Substitution series of a minibinder against Ehrlichia chaffeensis bL28

The target is large ribosomal subunit protein bL28 from Ehrlichia chaffeensis.

Target sequence: MSRVCDITGQGKSFGNKVSHSNRKTKRAYLVNLHNVTLVSDILNRKFKFKVSSRTLRTVNYKGGLDLYLLNTSSRKLTDKAQKIKKLVKNAVAKGVKVSL

Starting minibinder sequence: SREEEARLAEEALRRLERMAREVEEAAERGEATDEMMRRLEGLLLRVYAHMIRAGAPEEALQRAVRRLLRVRHRVLRKWAAQ

This is the structural model for those sequences.
């Protein structure tokens, strides 16, 4: 049972300590994982992920799952995401039809 | 051949950069469309495919893609401001 983001491995909360001013950081409470289905248009497949809202927003900002994976260093990805990235790269190299 | 793929990658990259500027200008006028963005994405993937077949290292592929994704982000922010 995973409590970390399926794509980035992010999920632990650190540094949620308050200063002497009773103010508290809310980062530990903001690391929520959501079950989402992301589409790879290149692979014509859907993939289920449990991801943080931050990761989901980043994926959307970068133009979807395919472009996100292609633009993200493999060392920043989980094994699951790396396998999908490799599938996308291979499909692109083999000349999978792309939108014009 | 790898040399041919490298030439095709450079040609496709020049076309992509030109189209990115055209799309950005259209976005400033409120005229950018989803079709224009899909065409831009298709050109990006074509550059990527040629670079992979030319044997380019992953870091070079990521740098090329990242530069062009910055343009895409600028266009999307202008759309959101409309």
């Amino acid at each position: 049972m995973s409590r970390v983001c399926d794509i980035t491995g992010q999920g632990k909360s650190f540094g949620n300590k308050v200063s002497h001013s009773n103010r508290k950081t809310k980062r530990a409470y903001l690391v929520n994982l959501h079950n989402v289905t992301l589409v790879s248009d290149i692979l014509n497949r859907k993939f289920k992920f449990k991801v943080s809202s931050r990761t989901l927003r980043t994926v959307n900002y970068k133009g979807g799952l395919d472009l996100y994976l292609l633009n993200t260093s493999s060392r920043k990805l989980t094994d699951k995401a790396q396998k999908i990235k490799k599938l996308v790269k291979n499909a692109v190299a083999k000349g999978v039809k792309v939108s014009l | 051949s790898r040399e041919e793929e490298a030439r095709l990658a450079e040609e496709a990259l020049r076309r992509l950069e030109r189209m990115a500027r055209e799309v950005e200008e259209a976005a400033e006028r409120g005229e950018a469309t989803d079709e224009m963005m899909r065409r831009l994405e298709g050109l990006l993937l074509r550059v990527y495919a040629h670079m992979i077949r030319a044997g380019a290292p992953e870091e070079a592929l990521q740098r090329a893609v990242r530069r062009l994704l910055r343009v895409r982000h600028r266009v999307l922010r202008k759309w959101a401001a409309q």

All structures and binding outcomes described here are computed, and none has been measured.

Round 1 takes the starting design as the template and introduces L69T in binder helix 3, where the leucine rests against target N71. Predicted binding is essentially unchanged, and the template is retained. T69 forms a hydrogen bond with target N71 and lies against target Y61 and K62. The polar contact may offset the loss of hydrophobic bulk at this rather polar part of the site.

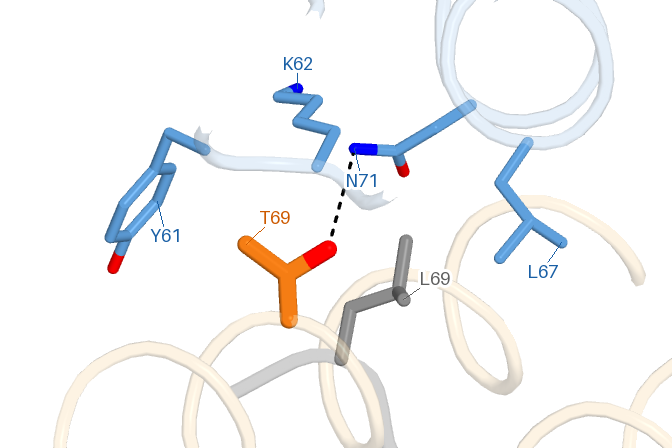
L69T is shown with target Y61, K62, L67 and N71, with the old side chain in gray, the new one in orange and target residues in blue. Dashes in these pictures mark polar contacts in a single prediction; the discussion ignores those that don't recur across predictions.

Round 2 combines A49E and R53S in binder helix 2. A49 sits against target V92, and R53 donates a hydrogen bond to the backbone of target A93. The variant ranks lower and is set aside. It cannot be placed reliably on the target, so its contacts are unknown. Glutamate would bring a charge next to a hydrophobic residue, and serine is probably too short to reach the target backbone, so either substitution could be responsible.

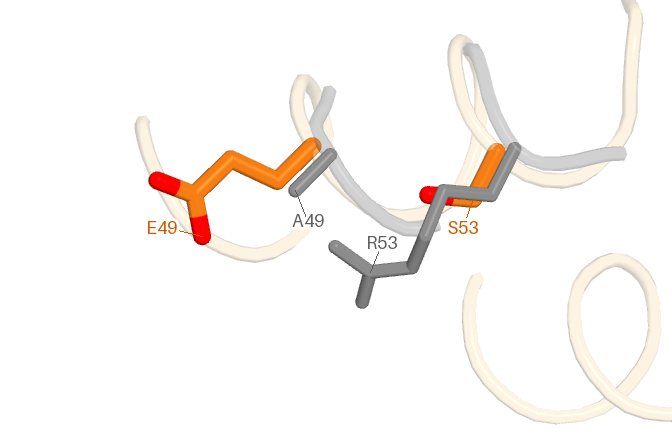
A49E and R53S are shown with the template superposed on the variant, and no target residue lies within drawing range.

Round 3 tests L45M in helix 2 with H73R in helix 3. Binder L45 contacts target I42 and V98, while H73 lies against target Y61 and hydrogen-bonds to it. The variant ranks about level with the template and is not adopted. M45 reaches target I42, L67 and V96, and R73 preserves both interactions with target Y61. Each new side chain appears able to do the job of the old one.

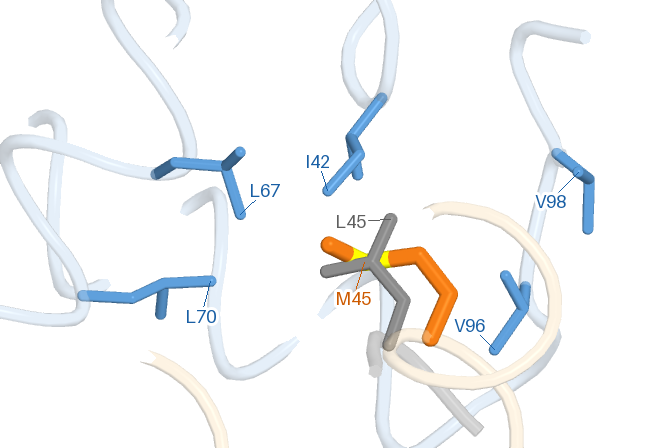
L45M is shown with target I42, L67, L70, V96 and V98.

In round 4, R72T and H73F replace the binder residues that meet target G63 and Y61, respectively. Predicted binding is weaker, and no dependable model of the complex emerges. Threonine lacks the reach of arginine, and the phenylalanine side chain cannot reproduce the hydrogen bond to target Y61. Both losses are plausible causes.

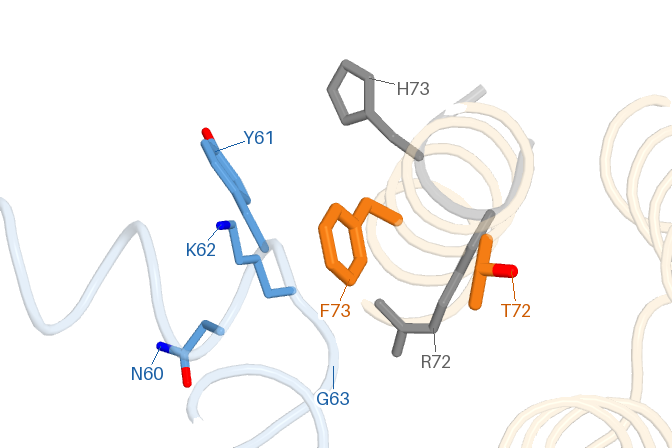
R72T and H73F are shown with target N60, Y61, K62 and G63.

Round 5 pairs V23F, at a helix 1 position with no consistent target contact, with A49L, at the alanine facing target V92. The pair is predicted to impair binding, and the placement of the binder becomes uncertain. Leucine may be too large for the space beside target V92, or phenylalanine may disturb the packing of the binder's own helices.

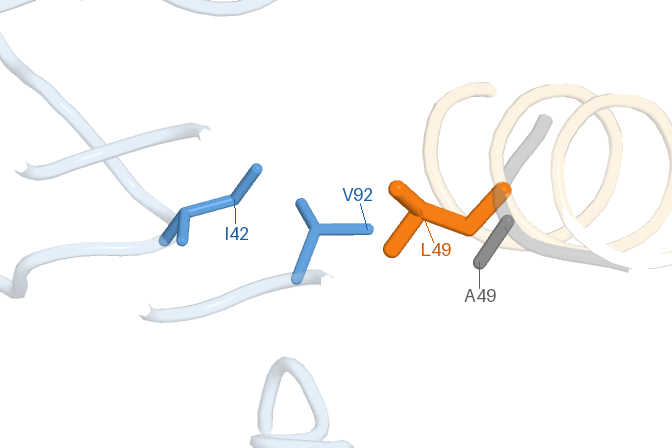
A49L is shown with target I42 and V92, with the template superposed on the variant.

Round 6 introduces G42E and A49W in helix 2. Binder G42 only grazes target V98 and S99, and A49 abuts target V92. This variant ranks worse, with no well-defined binding mode. Both substitutions put much larger side chains where the helix approaches the target, so crowding is a reasonable inference, although it cannot be assigned to either position.

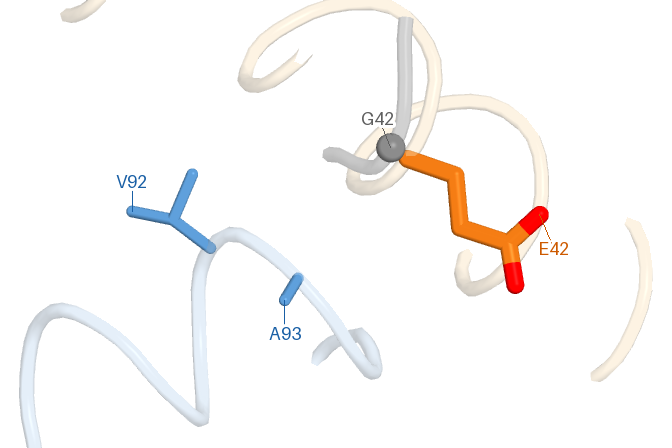
G42E is shown with target V92 and A93, with the template superposed on the variant.

Round 7 makes E58L and H73F in helix 3. Binder E58 forms a salt bridge with target K85, and H73 hydrogen-bonds to target Y61. Predicted binding is reduced, and the modelled complex is too uncertain to interpret. The substitutions remove polar groups that may anchor the helix at opposite edges of the site. H73F also occurs in round 4, which casts suspicion on it, but neither round tests it alone.

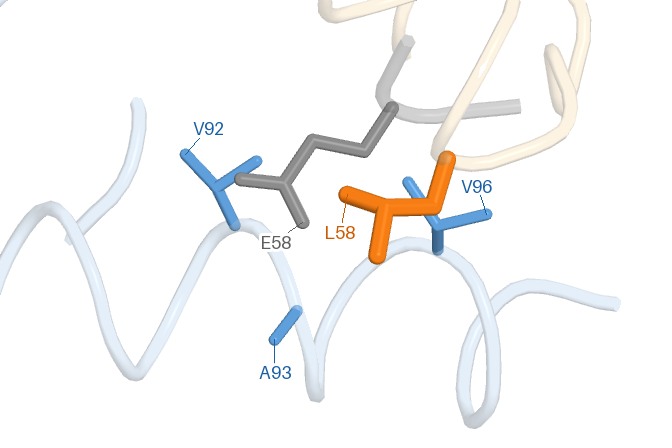
E58L is shown with target V92, A93 and V96, with the template superposed on the variant.

Round 8 combines R38M in helix 2 with R72N in helix 3. Binder R38 makes only marginal contact with target S99, whereas R72 lies against target G63. The variant ranks lower, so the starting design remains the template. No reliable arrangement of the two chains is obtained. As in round 4, shortening residue 72 may be the cause, but the accompanying substitution could also contribute.

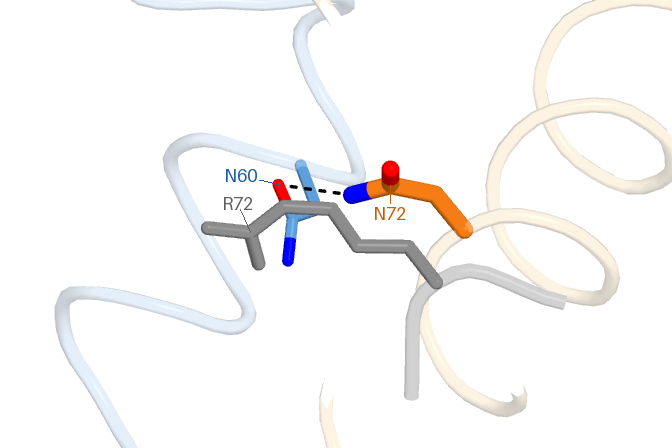
R72N is shown with target N60, with the template superposed on the variant.

Round 9 introduces E41Y in binder helix 2, where the glutamate scarcely reaches target L67. Predicted binding is much stronger, and this variant becomes the template. Y41 packs against target L67, V98 and L100, and binder E58 gains a salt bridge with target K89. The improvement belongs to this substitution alone. It most likely arises because an aromatic ring can cover a hydrophobic patch that a carboxylate complements poorly.

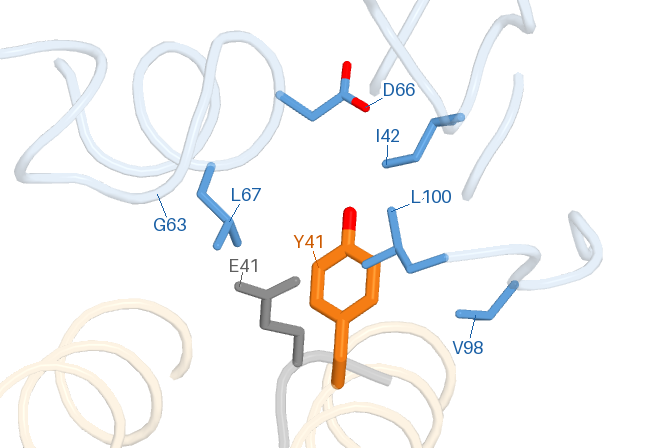
E41Y is shown with target I42, G63, D66, L67, V98 and L100.

Round 10 tests L61I, at a helix 3 leucine in slight contact with target K89. The variant ranks worse than the new template and is dropped. I61 has no persistent target contact. Elsewhere, binder E58 loses its salt bridge with target K89, and binder L68 and L69 lose contact with target L67 and N71, respectively, although binder I52 gains target V92. These scattered changes suggest that the β-branched side chain acts indirectly, by shifting helix 3.

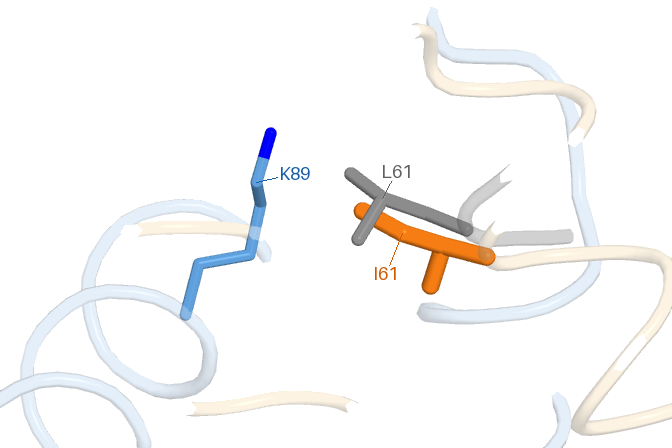
L61I is shown with target K89.

In round 11, G42A is paired with L68Y. In this template, binder G42 makes no consistent target contact, and L68 in helix 3 rests on target L67. Predicted binding is about the same, and neither substitution is kept. A42 brushes target L100, and Y68 maintains the contact with target L67. Binder E58 trades its salt bridge with target K89 for a hydrogen bond to the backbone of target S74, while binder R72 and H73 lose hydrogen bonds to the backbone of target Y61. The gains and losses apparently balance.

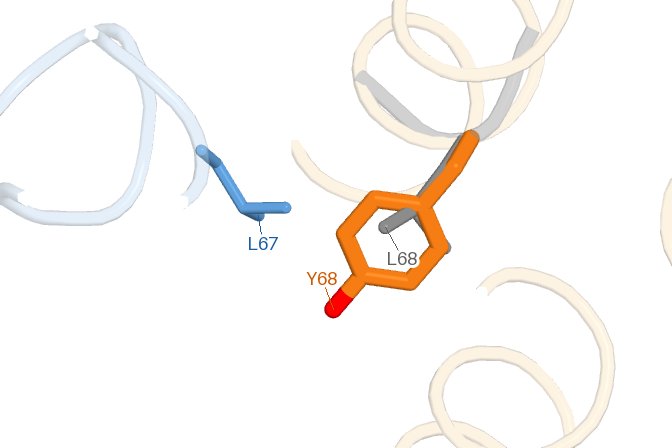
L68Y is shown with target L67.

Round 12 introduces V65W in binder helix 3, where the valine fits against target L70 and N71. Predicted binding is sharply reduced, and the binder no longer takes up a well-determined position. The helices probably approach too closely here to admit an indole ring.

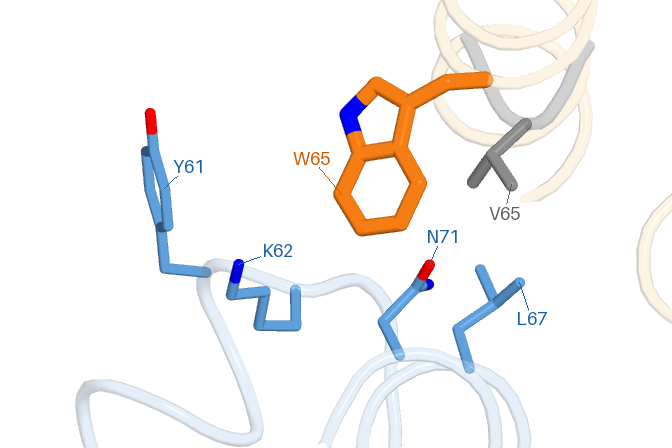
V65W is shown with target Y61, K62, L67 and N71, with the template superposed on the variant.

Round 13 combines V65L with L69E. Binder V65 contacts target L70 and N71, and L69, one turn further along, contacts target K62 and N71. The variant ranks far lower. L65 keeps the partners of valine, and E69 forms a salt bridge with target K62 and a hydrogen bond with target N71. However, binder R72 loses its hydrogen bond to the target Y61 backbone and its contact with target G63, and binder E58 loses its salt bridge with target K89. Extra bulk at 65 or the new charge at 69 may displace the helix, and the added polar contacts evidently do not compensate.

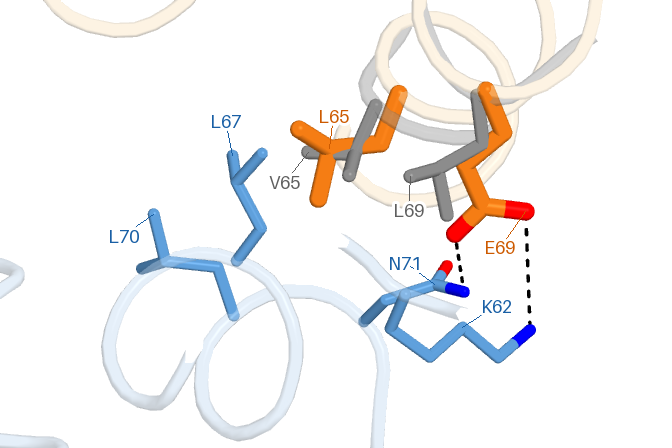
V65L and L69E are shown with target K62, L67, L70 and N71.

Round 14 tests Y48Q in helix 2 with R66A in helix 3. Binder Y48 lies against target L70, K89 and V92, while R66 only skims target N71. Predicted binding is improved, and both substitutions join E41Y in the template. Q48 touches target L70 and V92 only lightly, and A66 remains marginal to target N71. Binder I52 and R53 gain packing against target V92 and A93, respectively, and binder E58 hydrogen-bonds to the target S74 backbone while giving up its salt bridge with target K89. Removing bulk may let neighbouring residues settle closer, but the two substitutions cannot be credited separately.

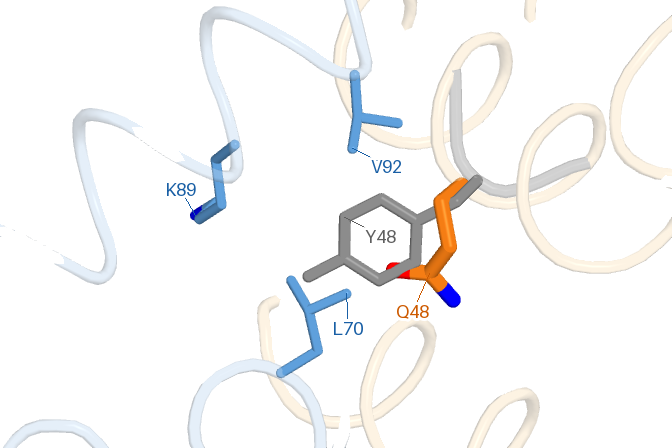
Y48Q is shown with target L70, K89 and V92.

Round 15 makes Q48L and H73R. Binder Q48 is in glancing contact with target L70 and V92, and H73 both packs against and hydrogen-bonds to target Y61. The variant ranks higher and replaces the template. The new side chains make the same contacts as the old ones, so the contacts do not explain the gain. Leucine may better suit the hydrophobic surroundings of position 48. H73R was part of a neutral pair in round 3, but a contribution in this background cannot be excluded.

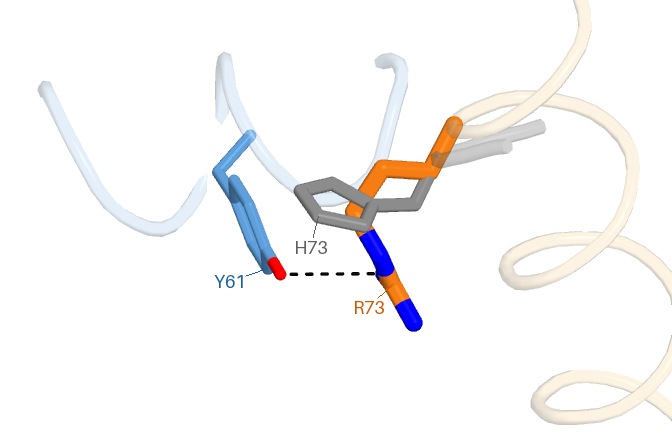
H73R is shown with target Y61.

Round 16 combines I52E with E58H. Binder I52 rests on target K89, V92 and A93, while E58 hydrogen-bonds to the backbone and side chain of target S74 and pairs with target K85. The substitutions are predicted to impair binding severely. E52 forms a salt bridge with target K89 but loses target V92, and H58 makes only faint contact with target L70, T72, S73 and K85. The new ion pair probably cannot replace the lost hydrophobic packing and polar anchoring, though their shares of the decline are unresolved.

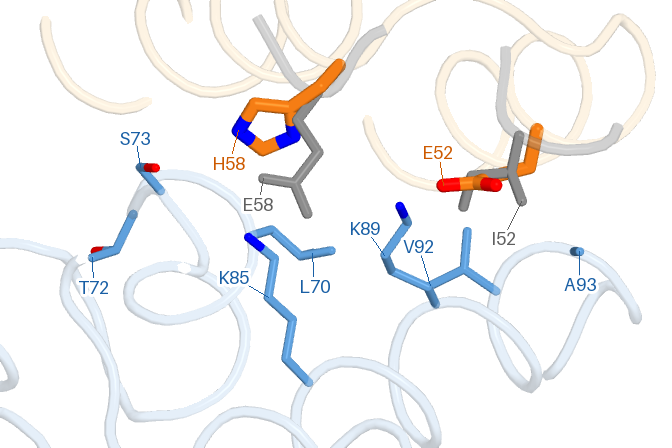
I52E and E58H are shown with target L70, T72, S73, K85, K89, V92 and A93.

Round 17 introduces A49T at the binder alanine that meets target V92. Predicted binding is effectively unchanged, and the template is retained. T49 contacts target V92 and A93 and hydrogen-bonds to the V92 backbone. A modest increase in size seems to be tolerated, and the hydrogen bond may only repay the cost of removing the hydroxyl from water.

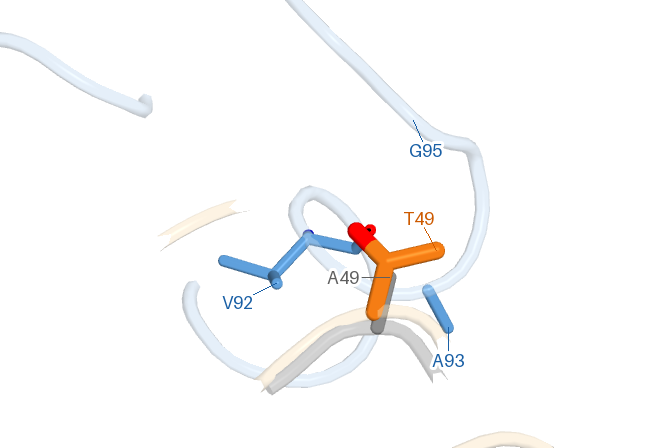
A49T is shown with target V92, A93 and G95.

The best design overall is the template established in round 15. It carries E41Y, Y48L, R66A and H73R, ranks far higher than the starting design, and has a confidently predicted interface.

Final minibinder sequence: SREEEARLAEEALRRLERMAREVEEAAERGEATDEMMRRLYGLLLRVLAHMIRAGAPEEALQRAVARLLRVRRRVLRKWAAQ

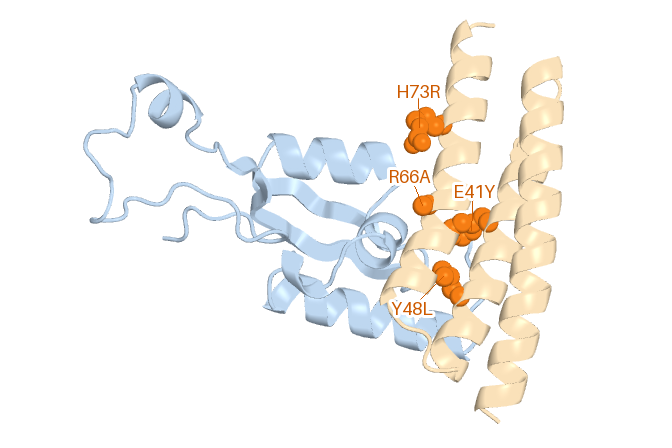
The final complex is shown with the target in pale blue, the binder in pale orange and the side chains that differ from the start as orange spheres.

The predictions favor a binder whose helix 2 covers the hydrophobic surface of bL28. The clearest preference is for tyrosine over glutamate at binder position 41, against target L67 and V98, with binder R38 and L45 nearby on target L100 and V98. Around target V92 and A93, the favored arrangement is a small residue at 49, a hydrophobic one at 52 and an arginine at 53 that reaches the target backbone. Position 48 does not appear to need an aromatic ring.

On helix 3, the predictions favor a compact valine at 65 against target L67, L70 and N71, with leucine or threonine at 69. Polar anchors flank this core: binder E58 engages target S74 and K85, while R72 and an arginine or histidine at 73 engage target Y61. Single substitutions argue against tryptophan at 65 and isoleucine at 61. With less certainty, paired substitutions argue against large residues at 49, glutamate at 52 or 69, leucine at 65 and removal of the polar anchors, even where the variant gains a modelled salt bridge.